# A nanobody against CheW, side chain by side chain

Our target was the chemotaxis protein CheW from Halobacteriaceae, or possibly one domain of it: MAAVAAYQVLEFELGGKRYCVALEAVDEIVTNENEITEIPQAPAEVVGVTDLRGETTTIIDPRRALGLSTGAEAKYVVVFATDEEPIGWLIEDVSQVAAHEERALDESVATDAVNGVFKREETFSIWVDPTSIHDTALEAT

Our binder began as this nanobody: QVQLQESGGGLVQAGGSLRLSCAASGSTISNLNVGWYRQAPGKQREFVAISLTRHTIYAGSVKGRFTISRDNAKNTVYLQMNSLEPEDTAVYYCNVVVGVNDYWGQGTQVTVSA

Structure prediction before any mutation:
Amino acid sequence: MAAVAAYQVLEFELGGKRYCVALEAVDEIVTNENEITEIPQAPAEVVGVTDLRGETTTIIDPRRALGLSTGAEAKYVVVFATDEEPIGWLIEDVSQVAAHEERALDESVATDAVNGVFKREETFSIWVDPTSIHDTALEAT
Amino acid sequence: QVQLQESGGGLVQAGGSLRLSCAASGSTISNLNVGWYRQAPGKQREFVAISLTRHTIYAGSVKGRFTISRDNAKNTVYLQMNSLEPEDTAVYYCNVVVGVNDYWGQGTQVTVSA
């Protein structure tokens, strides 16, 4: 029996829309309640750094990288597993952990930061590539 | 094939407590991401608690009042709900993602009267 190809993702809200990242990229999700120390002359998408249980974590607002409004409160931080210093994203809300079948993926809309869109009847989930966003943000430093 | 059965819902007065159970069969859930979600009448489903492998996250509206836990010997996940408010009234669902599949229970109704 052939396995059905699927993507396990964390779905979350940015700019009133549903976005997702591969679940395997996510290390943890925490409430956005730690103070963030700004970094002088950082790229616009870099908010600053915070201390998460003794580890310095770079905080990025992906809304700035994606050209979205940043007016809504960012309630959570998604922390990504990296080979180096942890990186966190400000997100507005957590939606769910989900699985999407490969055939639901529309890659025709892909960009540098967006791998594609998972389509359901009346909903979309925009699949973002964290590495692309992280590489751009960290190059300026 | 994974099957999930929620139980423990009911009618409770504001300030009261309930414990929801999600019994799983067809797969061991001890190493899986497990979540509790809820849907109130006329509203979209929202997350309540997600138990990841290394930690748990709660929706801000329930943090400090609700606790997710597991009993691996019973292959069961619990949601302890304390200090219930009328705004907690909803159908509560458990969810597990296994490989390529989402599995959801049928839901259990929680009604909190003023």
């Amino acid at each position: 029996m052939a396995a059905v190809a699927a993507y396990q993702v964390l779905e979350f809200e940015l700019g009133g829309k549903r976005y997702c990242v591969a679940l395997e990229a996510v290390d943890e999700i925490v409430t956005n309640e730690n103070e963030i120390t700004e970094i002088p002359q950082a790229p616009a998408e870099v908010v600053g750094v915070t201390d998460l249980r003794g580890e310095t974590t770079t905080i990025i607002d992906p809304r700035r990288a994606l050209g979205l409004s940043t007016g809504a409160e960012a309630k959570y931080v998604v922390v990504f597993a990296t080979d180096e210093e942890p990186i966190g994203w400000l997100i507005e809300d957590v939606s769910q952990v989900a699985a999407h079948e490969e055939r639901a993926l529309d890659e025709s809309v892909a960009t540098d930061a967006v791998n594609g869109v998972f389509k359901r009847e009346e909903t979309f989930s925009i699949w973002v590539d964290p590495t692309s966003i992280h590489d751009t943000a960290l190059e300026a430093t | 094939q994974v099957q999930l059965q929620e139980s423990g819902g009911g009618l409770v007065q504001a300030g009261g407590s309930l414990r929801l159970s999600c019994a799983a069969s067809g797969s061991t859930i001890s190493n899986l991401n497990v979540g509790w979600y809820r849907q109130a009448p006329g509203k979209q489903r929202e997350f309540v608690a997600i138990s990841l492998t290394r930690h748990t996250i709660y929706a801000g509206s329930v943090k400090g009042r609700f606790t997710i836990s597991r009993d691996n010997a019973k292959n069961t996940v619990y949601l302890q709900m304390n200090s219930l408010e009328p705004e907690d009234t909803a159908v509560y669902y458990c969810n597990v993602v296994v490989g390529v599949n989402d599995y959801w229970g049928q839901g259990t109704q929680v009604t909190v009267s003023a």

Let's look at the site. It lay mostly on the target's strands, around Q8, D27 to T31, Y76, and V94 to A99. The nanobody met it with its framework and two loops, CDR2 and CDR3. I'll number each chain sequentially, without antibody conventions, and take care: both began with a V97.

Every structure and binding change here was predicted by computer, and none was measured. Each design was made from the best one so far, which I'll call the baseline.

## The two loops and their footing

The first design combined I50E, R54L, N95D and G99Y. Binder R54 had formed a salt bridge with target D27, and G99 a backbone hydrogen bond with target Q8, while I50 and N95 had grazed target V97. The prediction marked this variant as sharply affinity-lowering. No reliable pose emerged. Two acids beside a valine may have been costly to bury, but we can't divide the blame among four substitutions.

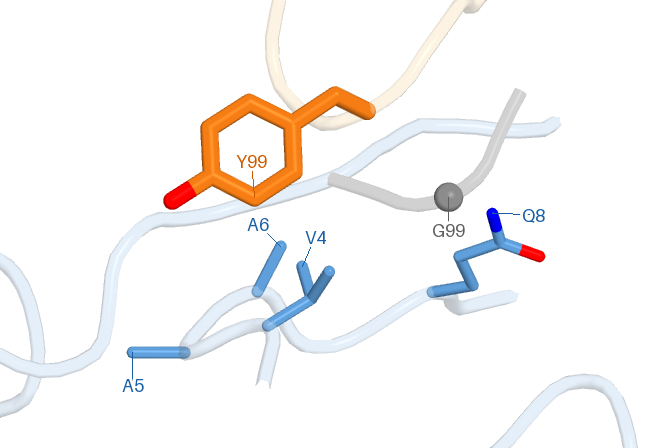
G99Y is shown near target V4, A5, A6 and Q8, with the old residue gray, the new one orange and the target blue. Here and below, any dashes link polar atoms that lie close in one sampled model; a bond that most other predictions lack is treated as absent in the text.

Next came L52V with N95F, at positions that had brushed target I29 and V97, respectively. With this pair, predicted binding suffered badly. The binder's placement became uncertain, and such faint original contacts don't explain why.

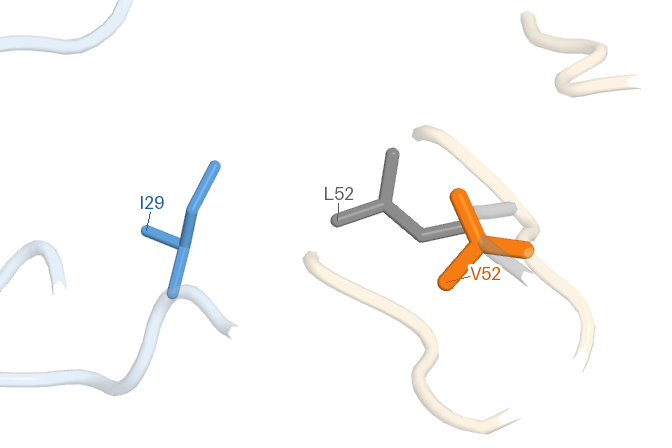
L52V is overlaid on the earlier pose beside target I29.

H55F replaced a CDR2 histidine that had rested against target E28. For this variant, the predicted strength of binding grew, and it became the baseline. The phenylalanine spread across target V26, D27, E28 and I29. A less polar ring probably suited the valine and isoleucine flanking those two acids.

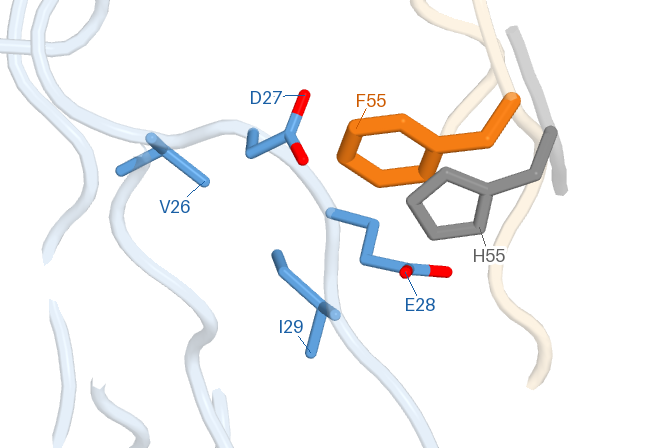
H55F is shown with target V26, D27, E28 and I29.

In CDR3, G99V and N101W changed the glycine bonded to target Q8 and an asparagine that had just reached target A99. This design was computed to lower affinity. Both new residues made only glancing contacts, and the hydrogen bond was gone. Perhaps valine couldn't adopt the backbone shape that glycine allowed.

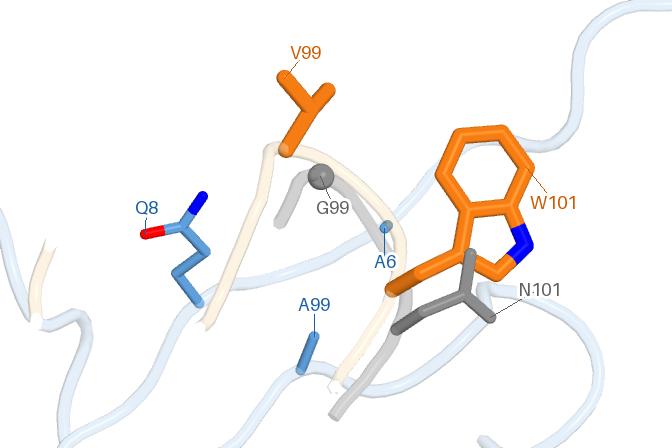
G99V and N101W appear with target A6, Q8 and A99.

In CDR2, R54Y and Y58D replaced the arginine paired with target D27 and a tyrosine lightly touching target Y76. Here, modelled binding suffered. Neither newcomer held a steady contact, so the lost salt bridge was a plausible cause, though Y58D may have contributed.

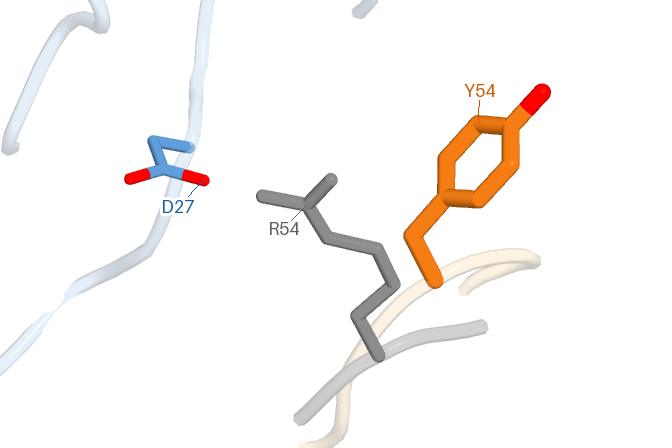
R54Y is shown beside target D27.

## Around the target's Q8 and V97

V100R changed a CDR3 valine nestled against target V4, A6 and E101. For this variant, the expected strength of binding shrank dramatically. You might have imagined a salt bridge to E101, but no dependable pose came out. Arginine may simply have been too long for that spot.

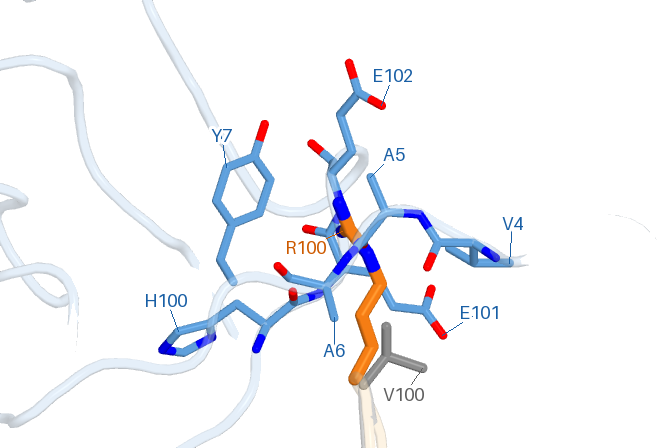
V100R is overlaid on the earlier pose among target V4 to Y7 and H100 to E102.

V97N altered the binder valine that had leaned on target Q8 and V97. It was predicted to be affinity-lowering. The asparagine only skimmed target V97, A98 and A99. Binder G99 also lost its bond to target Q8, and binder I57 its packing against target V30 and Y76. A polar group at this greasy contact apparently unsettled both loops.

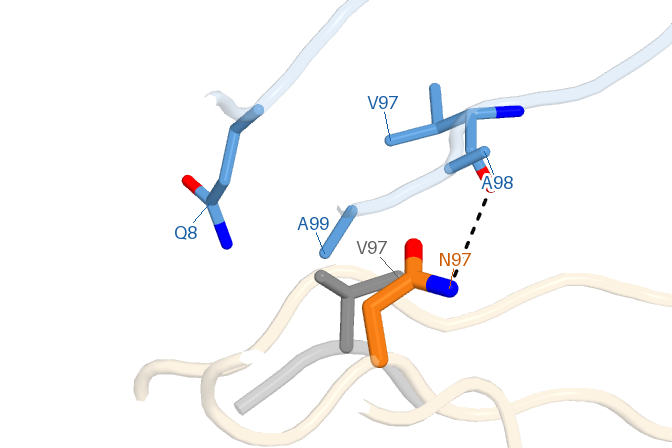
Binder V97N appears with target Q8, V97, A98 and A99.

I50N and A59I came together in CDR2, where I50 had pressed on target V97 and A59 had grazed target Y76. On this pairing, predicted binding suffered heavily. There was no trustworthy pose to inspect. Polarity beside target V97 was again a suspect, but so was the added bulk at 59.

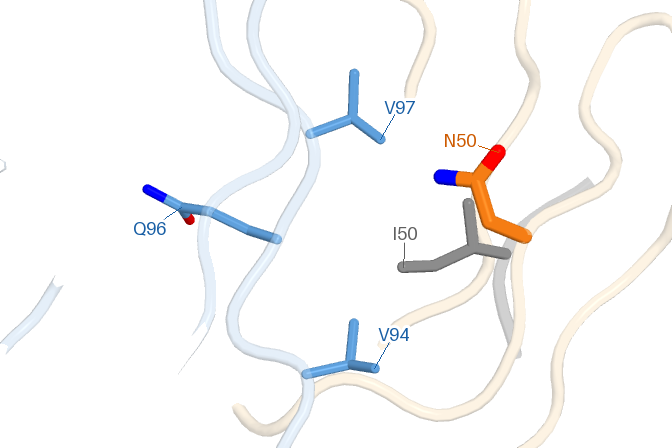
I50N is shown with target V94, Q96 and V97.

R54L with G99S revisited the salt bridge to target D27 and the backbone bond to target Q8. The computed strength of binding shrank. Leucine found no lasting partner, and serine only brushed target V4, A6, Q8 and A99. Either missing polar link could have accounted for the decline.

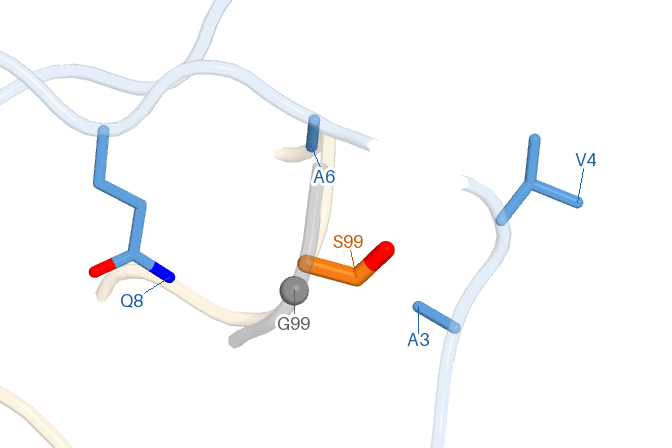
G99S appears with target A3, V4, A6 and Q8.

## Beside the helix at target L23

Then came N33R with Y58A. Binder N33, in CDR1, had lightly touched target Q8, L23 and V97, as Y58 had target Y76. The prediction classed this variant as strongly affinity-lowering. It gave no convincing pose. Arginine may have crowded the interface, although neither substitution was tried alone.

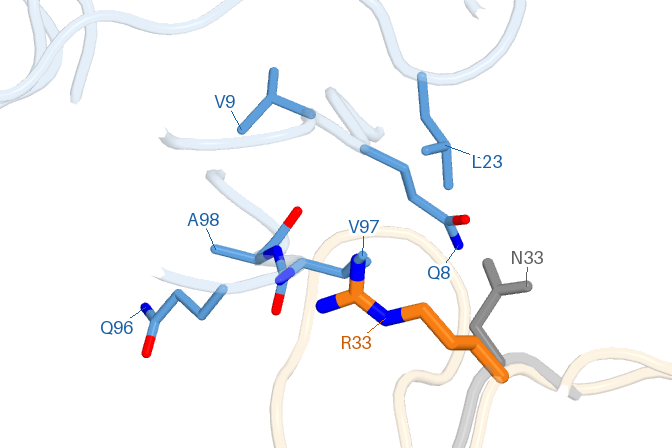
N33R is overlaid on the earlier pose near target Q8, L23 and V97.

L52D and V100A replaced a leucine that had skimmed target L23 and V97, and the valine lying against target V4, A6 and E101. With these two, predicted binding improved greatly, and both joined F55 in the baseline.

The new residues touched little: D52 grazed target L23, and A100 sat against target A6. But look at what happened elsewhere. Binder R54 gained hydrogen bonds to the backbone of target L23 and E24, and binder N33 settled onto target V97, though F55 gave up target D27. Trimming the side chains may have let the loops seat more closely, but neither substitution can take sole credit.

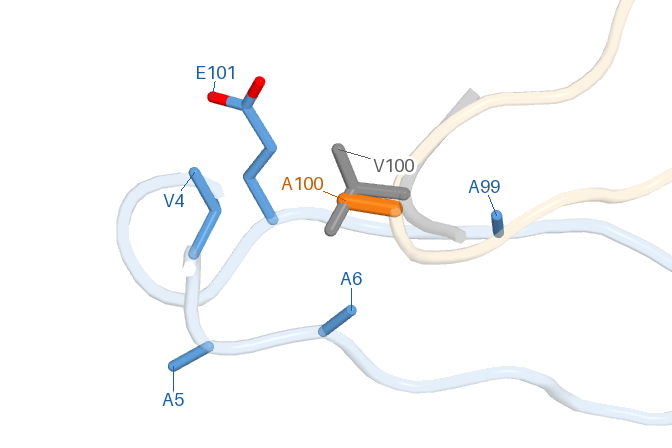
V100A is shown with target V4, A5, A6, A99 and E101.

N33T then changed the asparagine that now rested on target V97. The predicted strength of binding persisted at about the same level, so the baseline stood. Threonine made the same contact, suggesting that either compact side chain could serve.

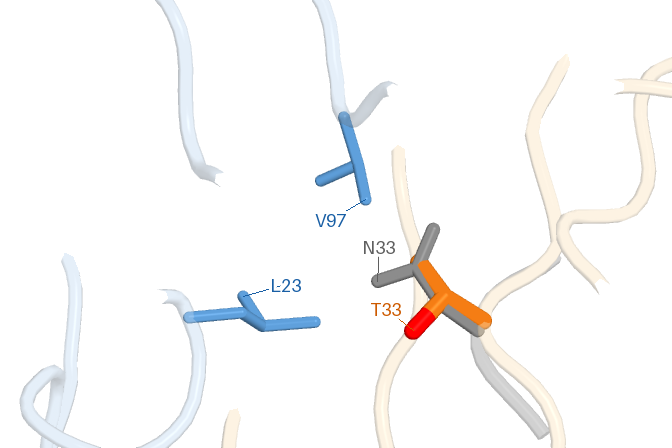
N33T appears with target L23 and V97.

The next design combined F55Y, V97F, V98T and G99I. Binder F55 had covered target L23, V26, E28 and I29, and binder V97 had met target Q8 and V97. That same Q8 had a faint contact with V98 and a hydrogen bond with G99. This variant was computed to lower affinity severely, and it couldn't be placed reliably. Every design replacing G99 had fared poorly, which cast suspicion there, but each carried other substitutions too.

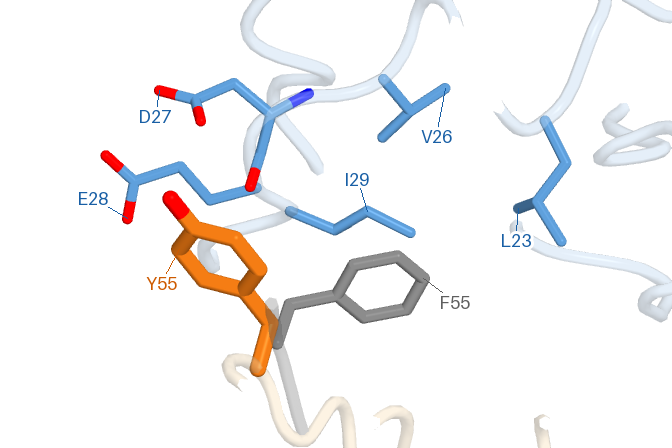
F55Y is overlaid on the earlier pose with target L23 and V26 to I29.

D52Y changed only the aspartate at the edge of target L23. Here, modelled binding suffered greatly. Yet the tyrosine packed against L23, and binder D102 gained a hydrogen bond to the backbone of target A99. The contacts don't explain this one. Aspartate's small size or its charge may have mattered.

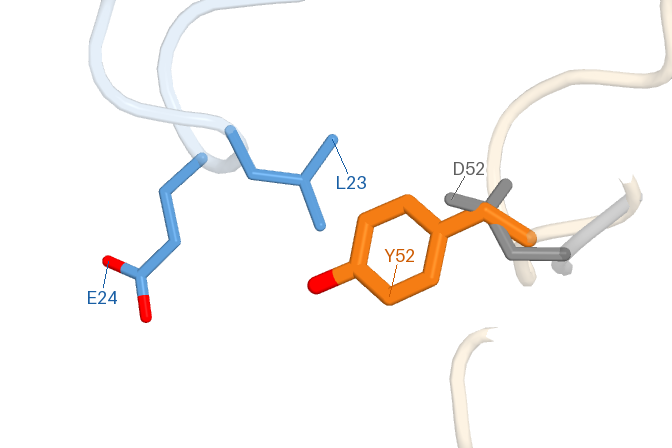
D52Y is shown beside target L23 and E24.

## The hydrophobic surface at target I29 and V97

I57V and V97L moved a little bulk from one loop to the other. Binder I57 had lain against target I29, V30 and Y76, and binder V97 against target Q8 and V97. The prediction marked the pair as roughly affinity-preserving, and the baseline stayed. V57 let go of target V30, while L97 added target A98. Binder N33 also gained packing against target L23, and I50 against target V97. The gains and the loss may have cancelled.

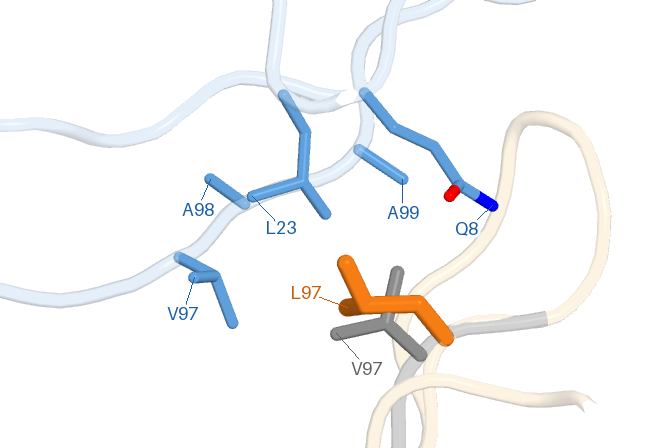
Binder V97L appears with target Q8, L23, V97, A98 and A99.

Another design combined I57V and V97L with N33T and V98L. The first two started from the contacts I just described, while N33 had rested on target V97 and V98 had scarcely reached target Q8. The predicted strength of binding grew, and all four entered the baseline.

T33 met target L23 and V97, while V57 and L97 behaved as in the previous design. Binder I50, R54 and A100 gained packing against target V97, E24 and E101, respectively. L98 still only brushed target Q8. It may have helped indirectly, or individually neutral changes may have added up; V98L was never tried alone.

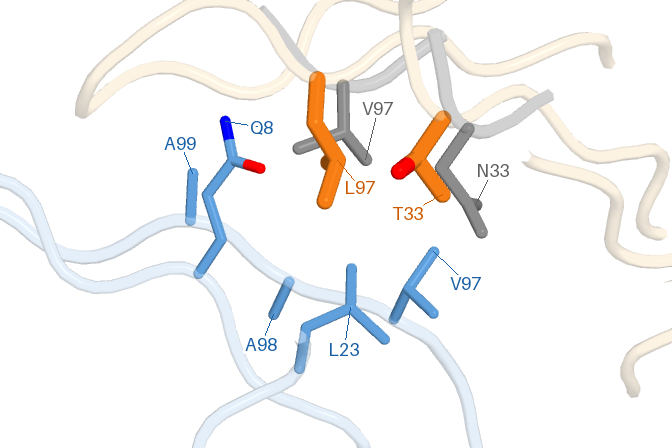
Binder V97L and N33T are shown with target Q8, L23, V97, A98 and A99.

F55L replaced the ring spanning target L23, V26, E28 and I29. With this substitution, predicted binding suffered. Leucine kept only V26. Binder R54 lost its bond to the backbone of target E24, and target Y76 lost its packing with V57 and its hydrogen bond with Y58. Being hydrophobic seemed insufficient here without the ring's breadth.

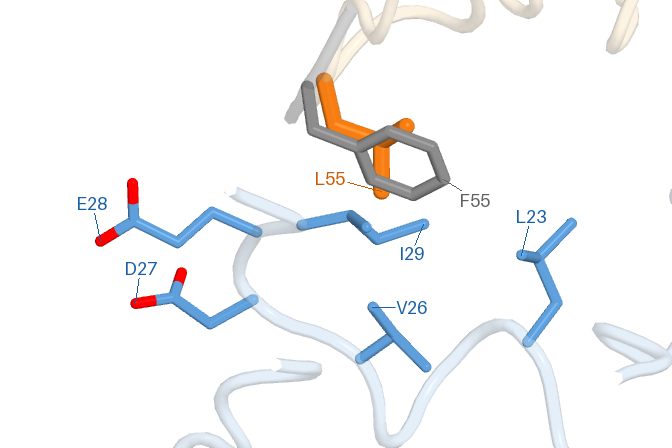
F55L appears with target L23 and V26 to I29.

## The interface as a whole

The best design carried N33T, L52D, H55F, I57V, V97L, V98L and V100A, and was predicted to bind far better than the starting nanobody, in a confidently modelled pose.

Here is its sequence: QVQLQESGGGLVQAGGSLRLSCAASGSTISNLTVGWYRQAPGKQREFVAISDTRFTVYAGSVKGRFTISRDNAKNTVYLQMNSLEPEDTAVYYCNVLLGANDYWGQGTQVTVSA

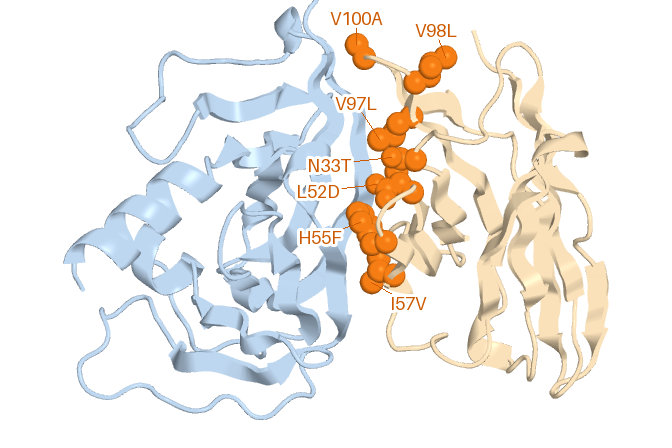
The whole final complex shows the target in pale blue and the binder in pale orange, with substituted side chains as orange spheres.

So what did the predictions favor? The framework contacts were never varied, but provided a footing. Binder Y37 and R45 met target Q96, F47 met target V94, G60 bonded to target Y76, and K63 to target T31 and E33. From CDR3, D102 finished in a salt bridge with target R120.

In the loops, the predictions favored a broad, nonpolar ring at binder position 55, and aliphatic side chains at 50 and 97 around target V97 and at 57 against target I29. They favored a compact residue at 33, and aspartate at 52 together with alanine at 100. They also supported keeping arginine at 54, which ended up bonded to the backbone of target L23, E24 and V26, and glycine at 99 for its bond to target Q8.

The clearest things to avoid, each tried alone, were tyrosine at 52, leucine at 55, asparagine at 97 and arginine at 100. Replacing binder I50, R54, Y58, N95 or G99 also looked risky, though that evidence came only from combined substitutions.